The target is a DinB-like domain-containing protein from Algisphaera agarilytica. Its binding site is mostly helical and mixes hydrophobic side chains with charged ones.

Target sequence: MADSHAHALLRFKLALTEEQPTIKPYDEAATVGLADSMTGDVEDALLMLEAIHRRWVVLLRGMQATDFARNYIHPEHGQTFTLDQVLADYPWHARHHAGQIIWLREHHGWS

The starting design, an 83-residue minibinder: SLMSKYRPQIRRILRKFRRAGVPKQELYAFLPFLAAYFLSLVYKYDDGEADAEAARLLNAIDQALDDGDMAEVNRIIDDAANQ

Structure prediction before any mutation:
């Protein structure tokens, strides 16, 4: 899942450095099946996510208003996403794409 | 950054999830969500407001875990994700 956050940052940077770039999709399901996701240390994921967050904040603080209208193209169906849309939807996407806390959902009656 | 500032509380929350029986793989879903949420706060608010909102979320999750109310934990996370 830290991998999806890293992919999102790189796509963000592509939209800032190229004119309407087409991003490369990746196989999330295959990625979470790799050894670092399956057996890796959660602390390493936390450290990675912290570093990505810090760099992304620096990026956001340096952007001008017109930069948020820049976009990238997802090759599936040719959809365009402005950086405004990416940021607005990101918590929802992270919650629903990365998988939810499945165990908690199955135990939601716990109290 | 918010992630750095709240790292000790995030670690406590992770430990509380594990004690409640949440599998490690589920923590991999929580952490990216939290990072995305904190990023959205920085985008939407000035530093003081973003900090206050981050603290409110983490304190609410922390308290719900102390109460043993996992349904409330899930509701808090879902509400934040849907802003």

All structures and binding outcomes here are computed, not measured. Each candidate adds mutations to the working design, the best binder so far.

## M3->Y

Does M3->Y, in helix 1, improve predicted binding? No, it makes it worse. Methionine rests against target E50 and H53, and tyrosine also reaches target L49. Binder A35 loses its own contact with that leucine, so the ring may crowd its neighbours.

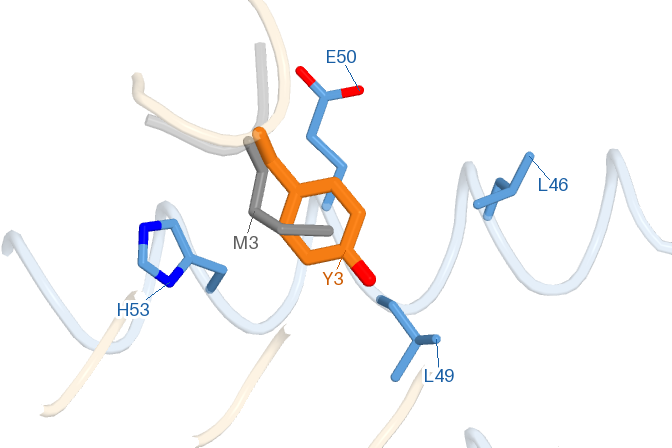
M3->Y beside target L46, L49, E50 and H53, with the old side chain gray, the new one orange and the target blue. Here and below, any dashes link polar atoms that lie close in one sampled model; the discussion ignores those that don't recur across predictions.

## L2->F

Would L2->F, also in helix 1, give a better binder? No, a worse one is predicted. Both side chains only graze target H53, and the contacts leave the decline unexplained.

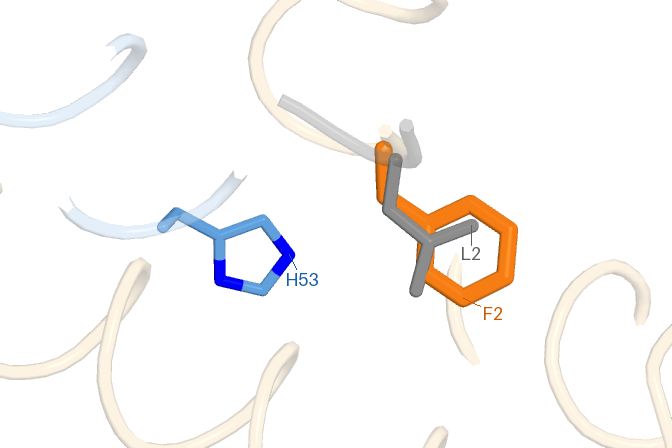
L2->F beside target H53.

## Y28->H

Is Y28->H, in helix 2, predicted to improve on the working design? Yes, and it is kept. Histidine retains tyrosine's contacts with target S37 and V42 and its hydrogen bond to the target G40 backbone. It leaves target A45 and trades packing against target M1 for a bond between backbones. The smaller ring may let the surroundings settle, since binder M3, L14 and Q25 gain contacts, although binder K24 loses a hydrogen bond.

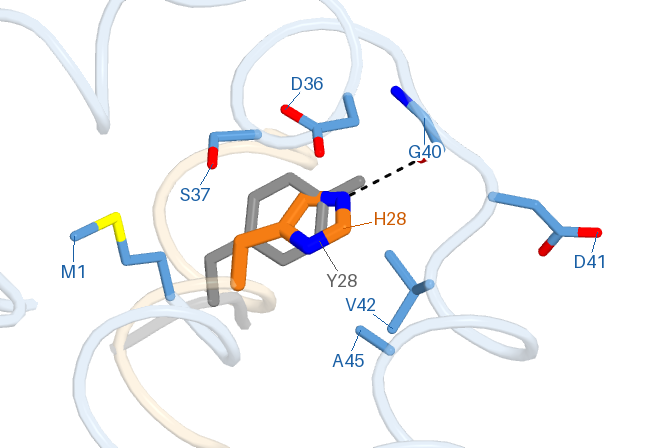
Y28->H among target M1, S37, G40, V42 and A45.

## M3->Y and A35->L

Is M3->Y with A35->L likely to harm binding? Yes, the prediction is far worse. Tyrosine lacks the contact methionine now makes with target L49. In helix 2, leucine adds target H53 to alanine's partners, H5 and L49, while other binder residues lose hold of target V42 and L46. Extra bulk may wedge the surfaces apart, though the leucine is not tested alone.

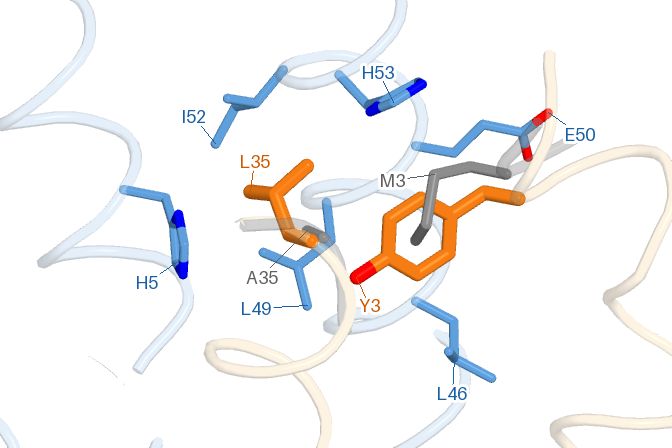
M3->Y and A35->L near target H5, L49, E50 and H53.

## Q25->L and L39->A

Would Q25->L with L39->A, both in helix 2, hurt the interaction? Yes, it is predicted to hurt badly. Binder position 25 moves from target M38 to I101 and R105. Binder L39 nestles among target W56, L60, L87 and Y90, whereas alanine only skims target H53 and L60. Emptying that hydrophobic pocket is the likelier cause.

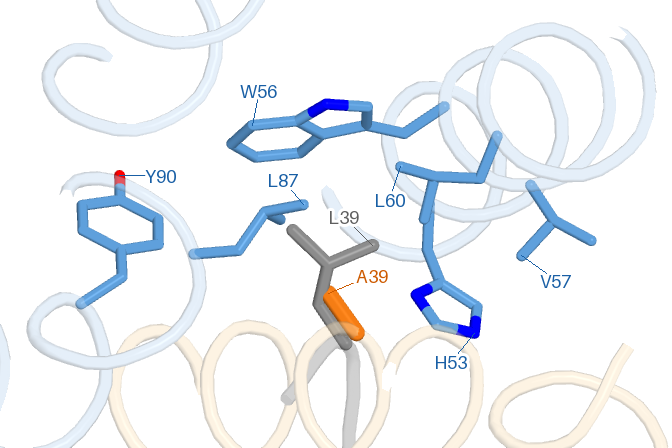
L39->A facing target W56, L60, L87 and Y90.

## S4->A

Does S4->A, in helix 1, improve predicted binding? No, it is roughly neutral, and serine stays. Alanine loses the hydrogen bond to target E50, which suggests that this bond adds little, perhaps because water can replace it.

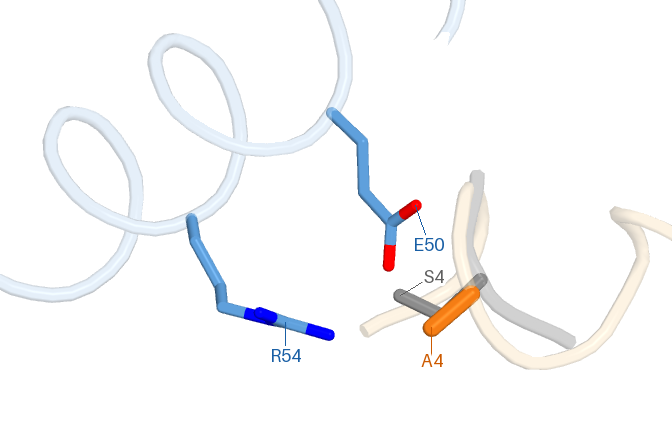
S4->A near target E50 and R54.

## F33->E and Y43->I

Would F33->E with Y43->I, both in helix 2, give a better binder? No, the modelled binder is worse. Glutamate keeps phenylalanine's contact with target R95 and adds a salt bridge. Isoleucine still meets target L87 but gives up tyrosine's contact with target F68 and its hydrogen bond to target D84. Those losses may outweigh the bridge, though the binder also shifts position, which blurs the cause.

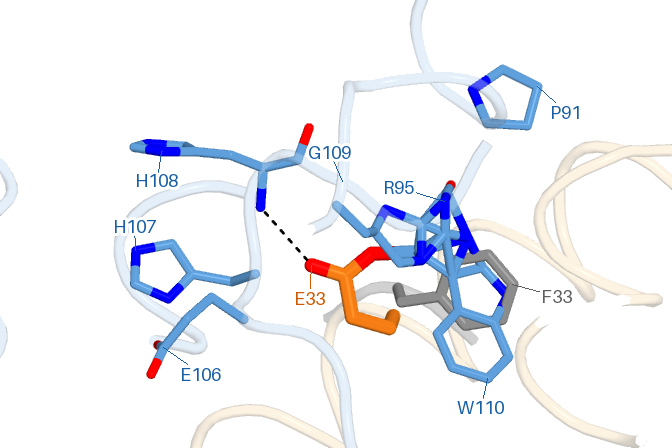
F33->E with nearby target residues, including P91 and R95.

## P23->M and S40->I

Is P23->M with S40->I predicted to be an improvement? No, a step backward. The binder's loop proline has no lasting partner, and methionine merely brushes target R105. In helix 2, isoleucine adds target L87 to serine's contact with target P91, but neighbouring binder L39 loses target Y90. Crowding or a looser loop could be responsible.

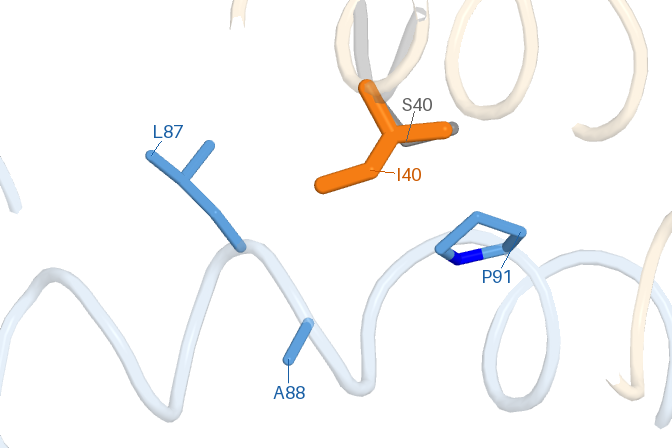
S40->I beside target L87, A88 and P91.

## S4->G and A36->V

Is S4->G with A36->V likely to harm binding? Yes, the computed loss is large. Glycine drops the hydrogen bond to target E50, which S4->A suggests is dispensable, but it may also destabilize helix 1. In helix 2, alanine touches target Y90, while valine also meets target H5, H93 and A94. Binder H28 loses its hold on target S37 and G40, so the branched side chain may be prying the helix away.

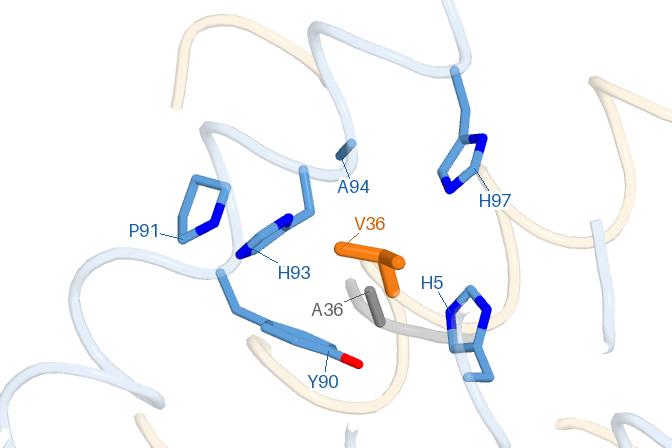
A36->V among target H5, Y90, H93 and A94.

## V22->I and Y43->R

Would V22->I with Y43->R hurt the interaction? No, it is predicted to stay about the same, and neither mutation is kept. In the binder's loop, isoleucine loses valine's faint contact with target I101. Arginine lies against target F68 and L87 as tyrosine does, and replaces the hydrogen bond to target D84 with a salt bridge. Its long stem and polar tip seem to cover both of tyrosine's roles.

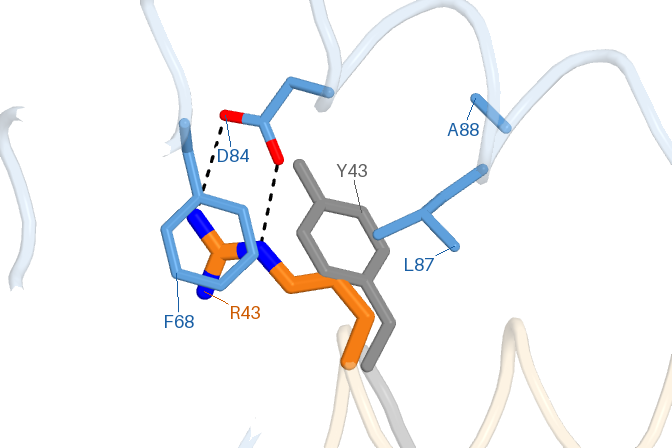
Y43->R beside target F68, D84, L87 and A88.

## D47->Y

Does D47->Y, in helix 3, improve predicted binding? No, it makes it worse. Aspartate forms a salt bridge with target R61, while tyrosine finds no stable partner. The missing charge pair probably explains the decline, along with binder L39 losing target Y90.

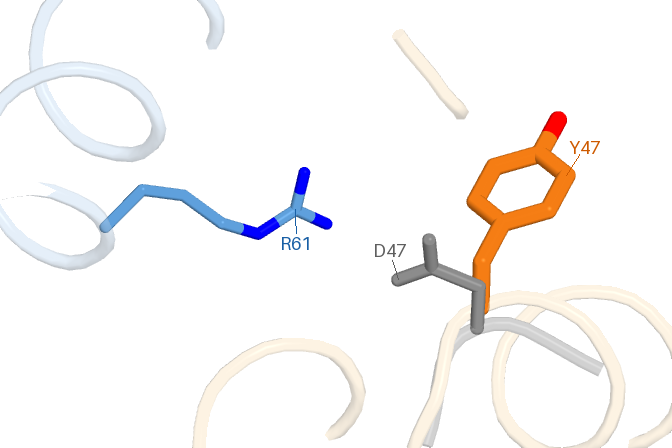
D47->Y near target R61.

## K44->R and N74->E

Would K44->R with N74->E give a better binder? Yes, a better one is predicted, and both join the working design. Binder position 44, in helix 2, has no lasting target contact either way. In helix 4, asparagine's hydrogen bond to target R95 gives way to glutamate's salt bridges with target R95 and R105. Matching this positive patch is the plausible benefit, although neither mutation is tested alone.

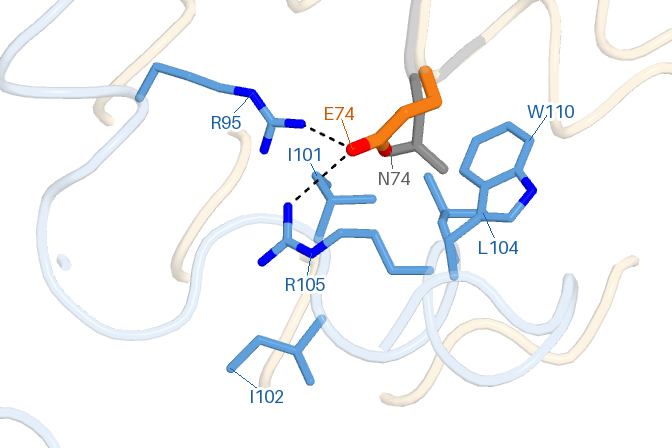
N74->E with nearby target residues, including R95 and R105.

## Q25->L and P32->N

Is Q25->L with P32->N predicted to improve on the working design? Yes, and both are carried forward. Leucine leaves glutamine's partner, target M38, for target M1, I102 and R105. Asparagine keeps proline's contact with target M1 and exchanges target L49 for H5, gaining a backbone hydrogen bond there. Removing proline may also relax helix 2.

The pair gains even though binder E26 approaches the like-charged target E106. Meanwhile, the hydrogen bond to target G40 passes from binder H28 to K24. Neither mutation can be credited separately.

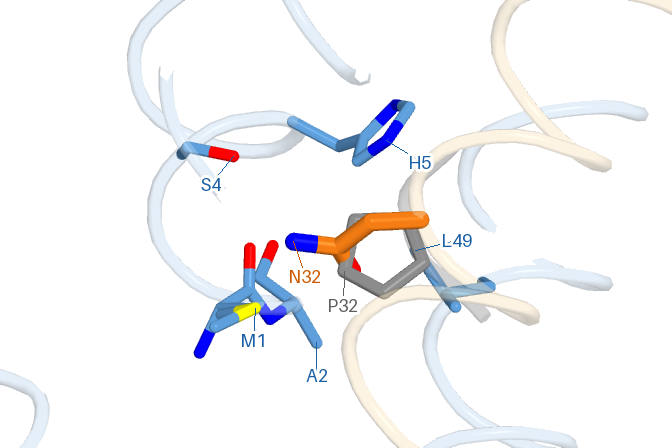
P32->N beside target M1, H5 and L49.

## E53->K

Is E53->K, in helix 3, likely to harm binding? No, it is predicted to be neutral, and glutamate stays. Neither side chain engages the target, which probably explains why reversing the charge matters so little.

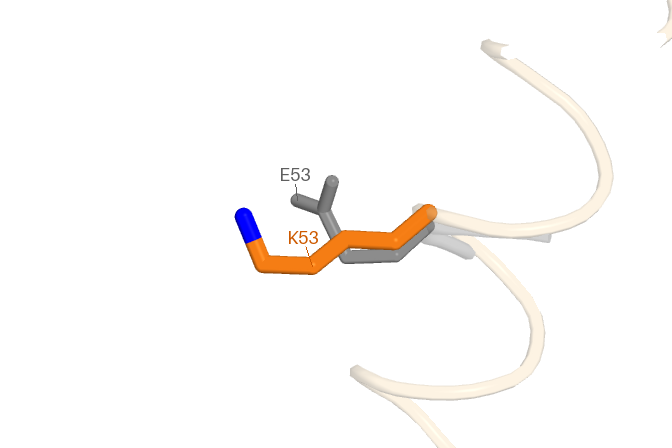
E53->K, with no target residue close enough to draw.

## F17->M

Would F17->M, in helix 1, hurt the interaction? No, the prediction is about the same, and phenylalanine stays. Neither residue holds a contact with the target, and the few changes elsewhere appear to balance out.

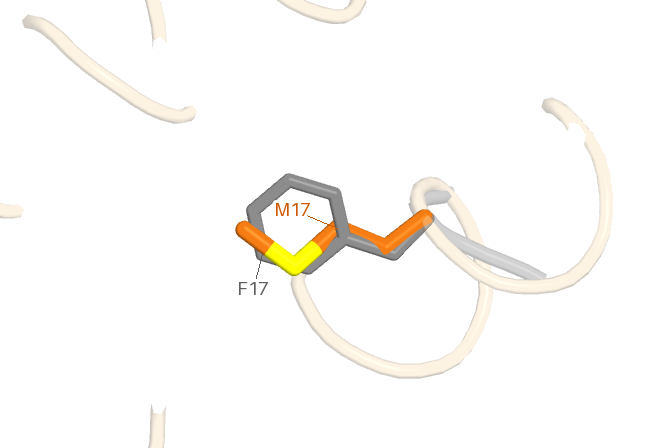
F17->M, with no target residue in drawing range.

## M3->Y and P23->S

Does M3->Y with P23->S improve predicted binding? No, it makes it worse. The binder's loop position stays free of the target. Tyrosine adds target L46 and L49 to methionine's partners, E50 and H53, but binder I10 loses target L46. This echoes the possible crowding with M3->Y alone, although serine may contribute.

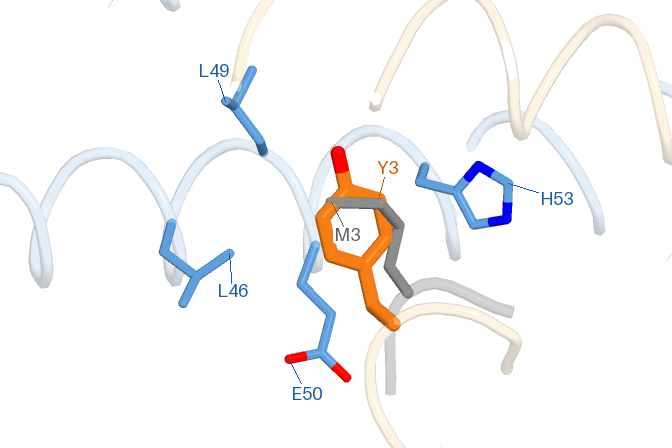
M3->Y against target L46, L49, E50 and H53.

## N32->V and F38->H

Would N32->V with F38->H, both in helix 2, give a better binder? No, a far worse one is predicted. Valine keeps target M1 and picks up L49, but loses the contact and backbone hydrogen bond with target H5. Histidine forms a hydrogen bond with target H53, which phenylalanine scarcely reaches. Losing the bond to H5, placing a branched valine in a helix or removing a hydrophobic ring could each outweigh that gain.

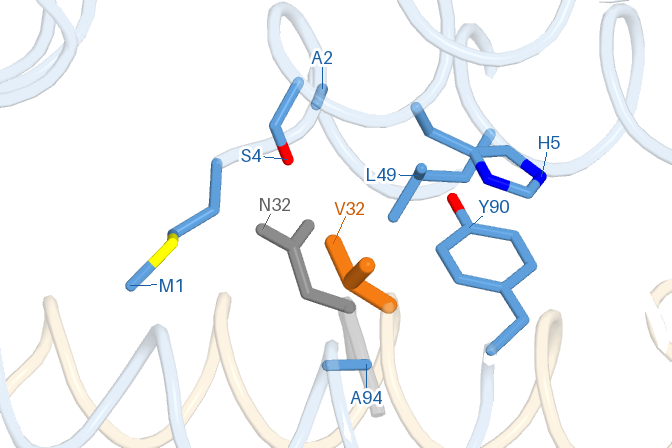
N32->V near target M1, H5, L49 and Y90.

## I76->V

Is I76->V, in helix 4, predicted to be an improvement? No, it is roughly equal and is not kept. Neither side chain makes a sustained target contact, so trimming a methyl group probably matters little to the interface.

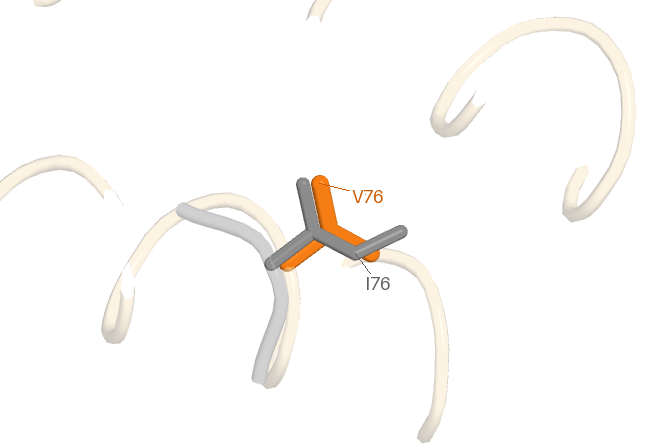
I76->V, with no target residue near enough to show.

## What the predictions favor

The best design carries Y28->H, K44->R, N74->E, Q25->L and P32->N. It is predicted to bind far better than the start, with a confidently modelled interface.

Final sequence: SLMSKYRPQIRRILRKFRRAGVPKLELHAFLNFLAAYFLSLVYRYDDGEADAEAARLLNAIDQALDDGDMAEVERIIDDAANQ

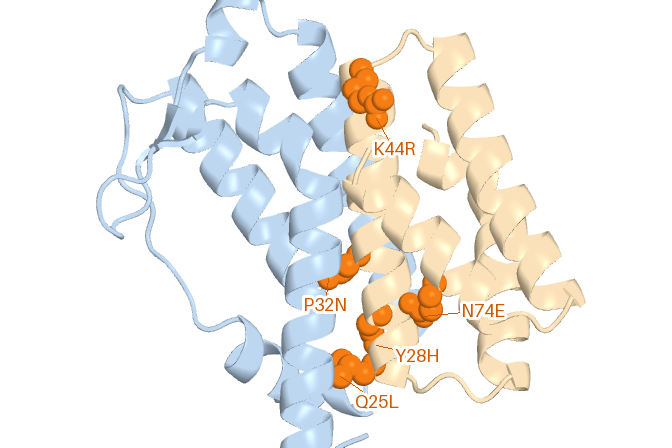
The final complex, with the target pale blue, the binder pale orange and side chains that differ from the start as orange spheres.

Binder helix 2 carries most of the interface. The predictions favor leucine at 39 for the pocket formed by target W56, L60, L87 and Y90, and a long side chain with a polar tip at 43, tyrosine or arginine, to span target F68, L87 and D84. They also favor histidine at 28 beside target V42, and binder L25 together with N32 near the target's N-terminus.

Around this core, the predictions favor complementary charges: binder D47 opposite target R61, and binder E74 and D78 opposite target R95. Binder R7 and R11 pair with target E50 and E43, though these pairs, like that of D78, go untested.

The predictions argue against aromatic rings at binder positions 2 and 3 and against replacing the acid at 47 with tyrosine. With less certainty, because the mutations come in pairs, they discourage enlarging binder A35, A36 or S40, shrinking L39, or combining valine at 32 with histidine at 38. A bulkier side chain that touches more of this target often comes with lost contacts elsewhere.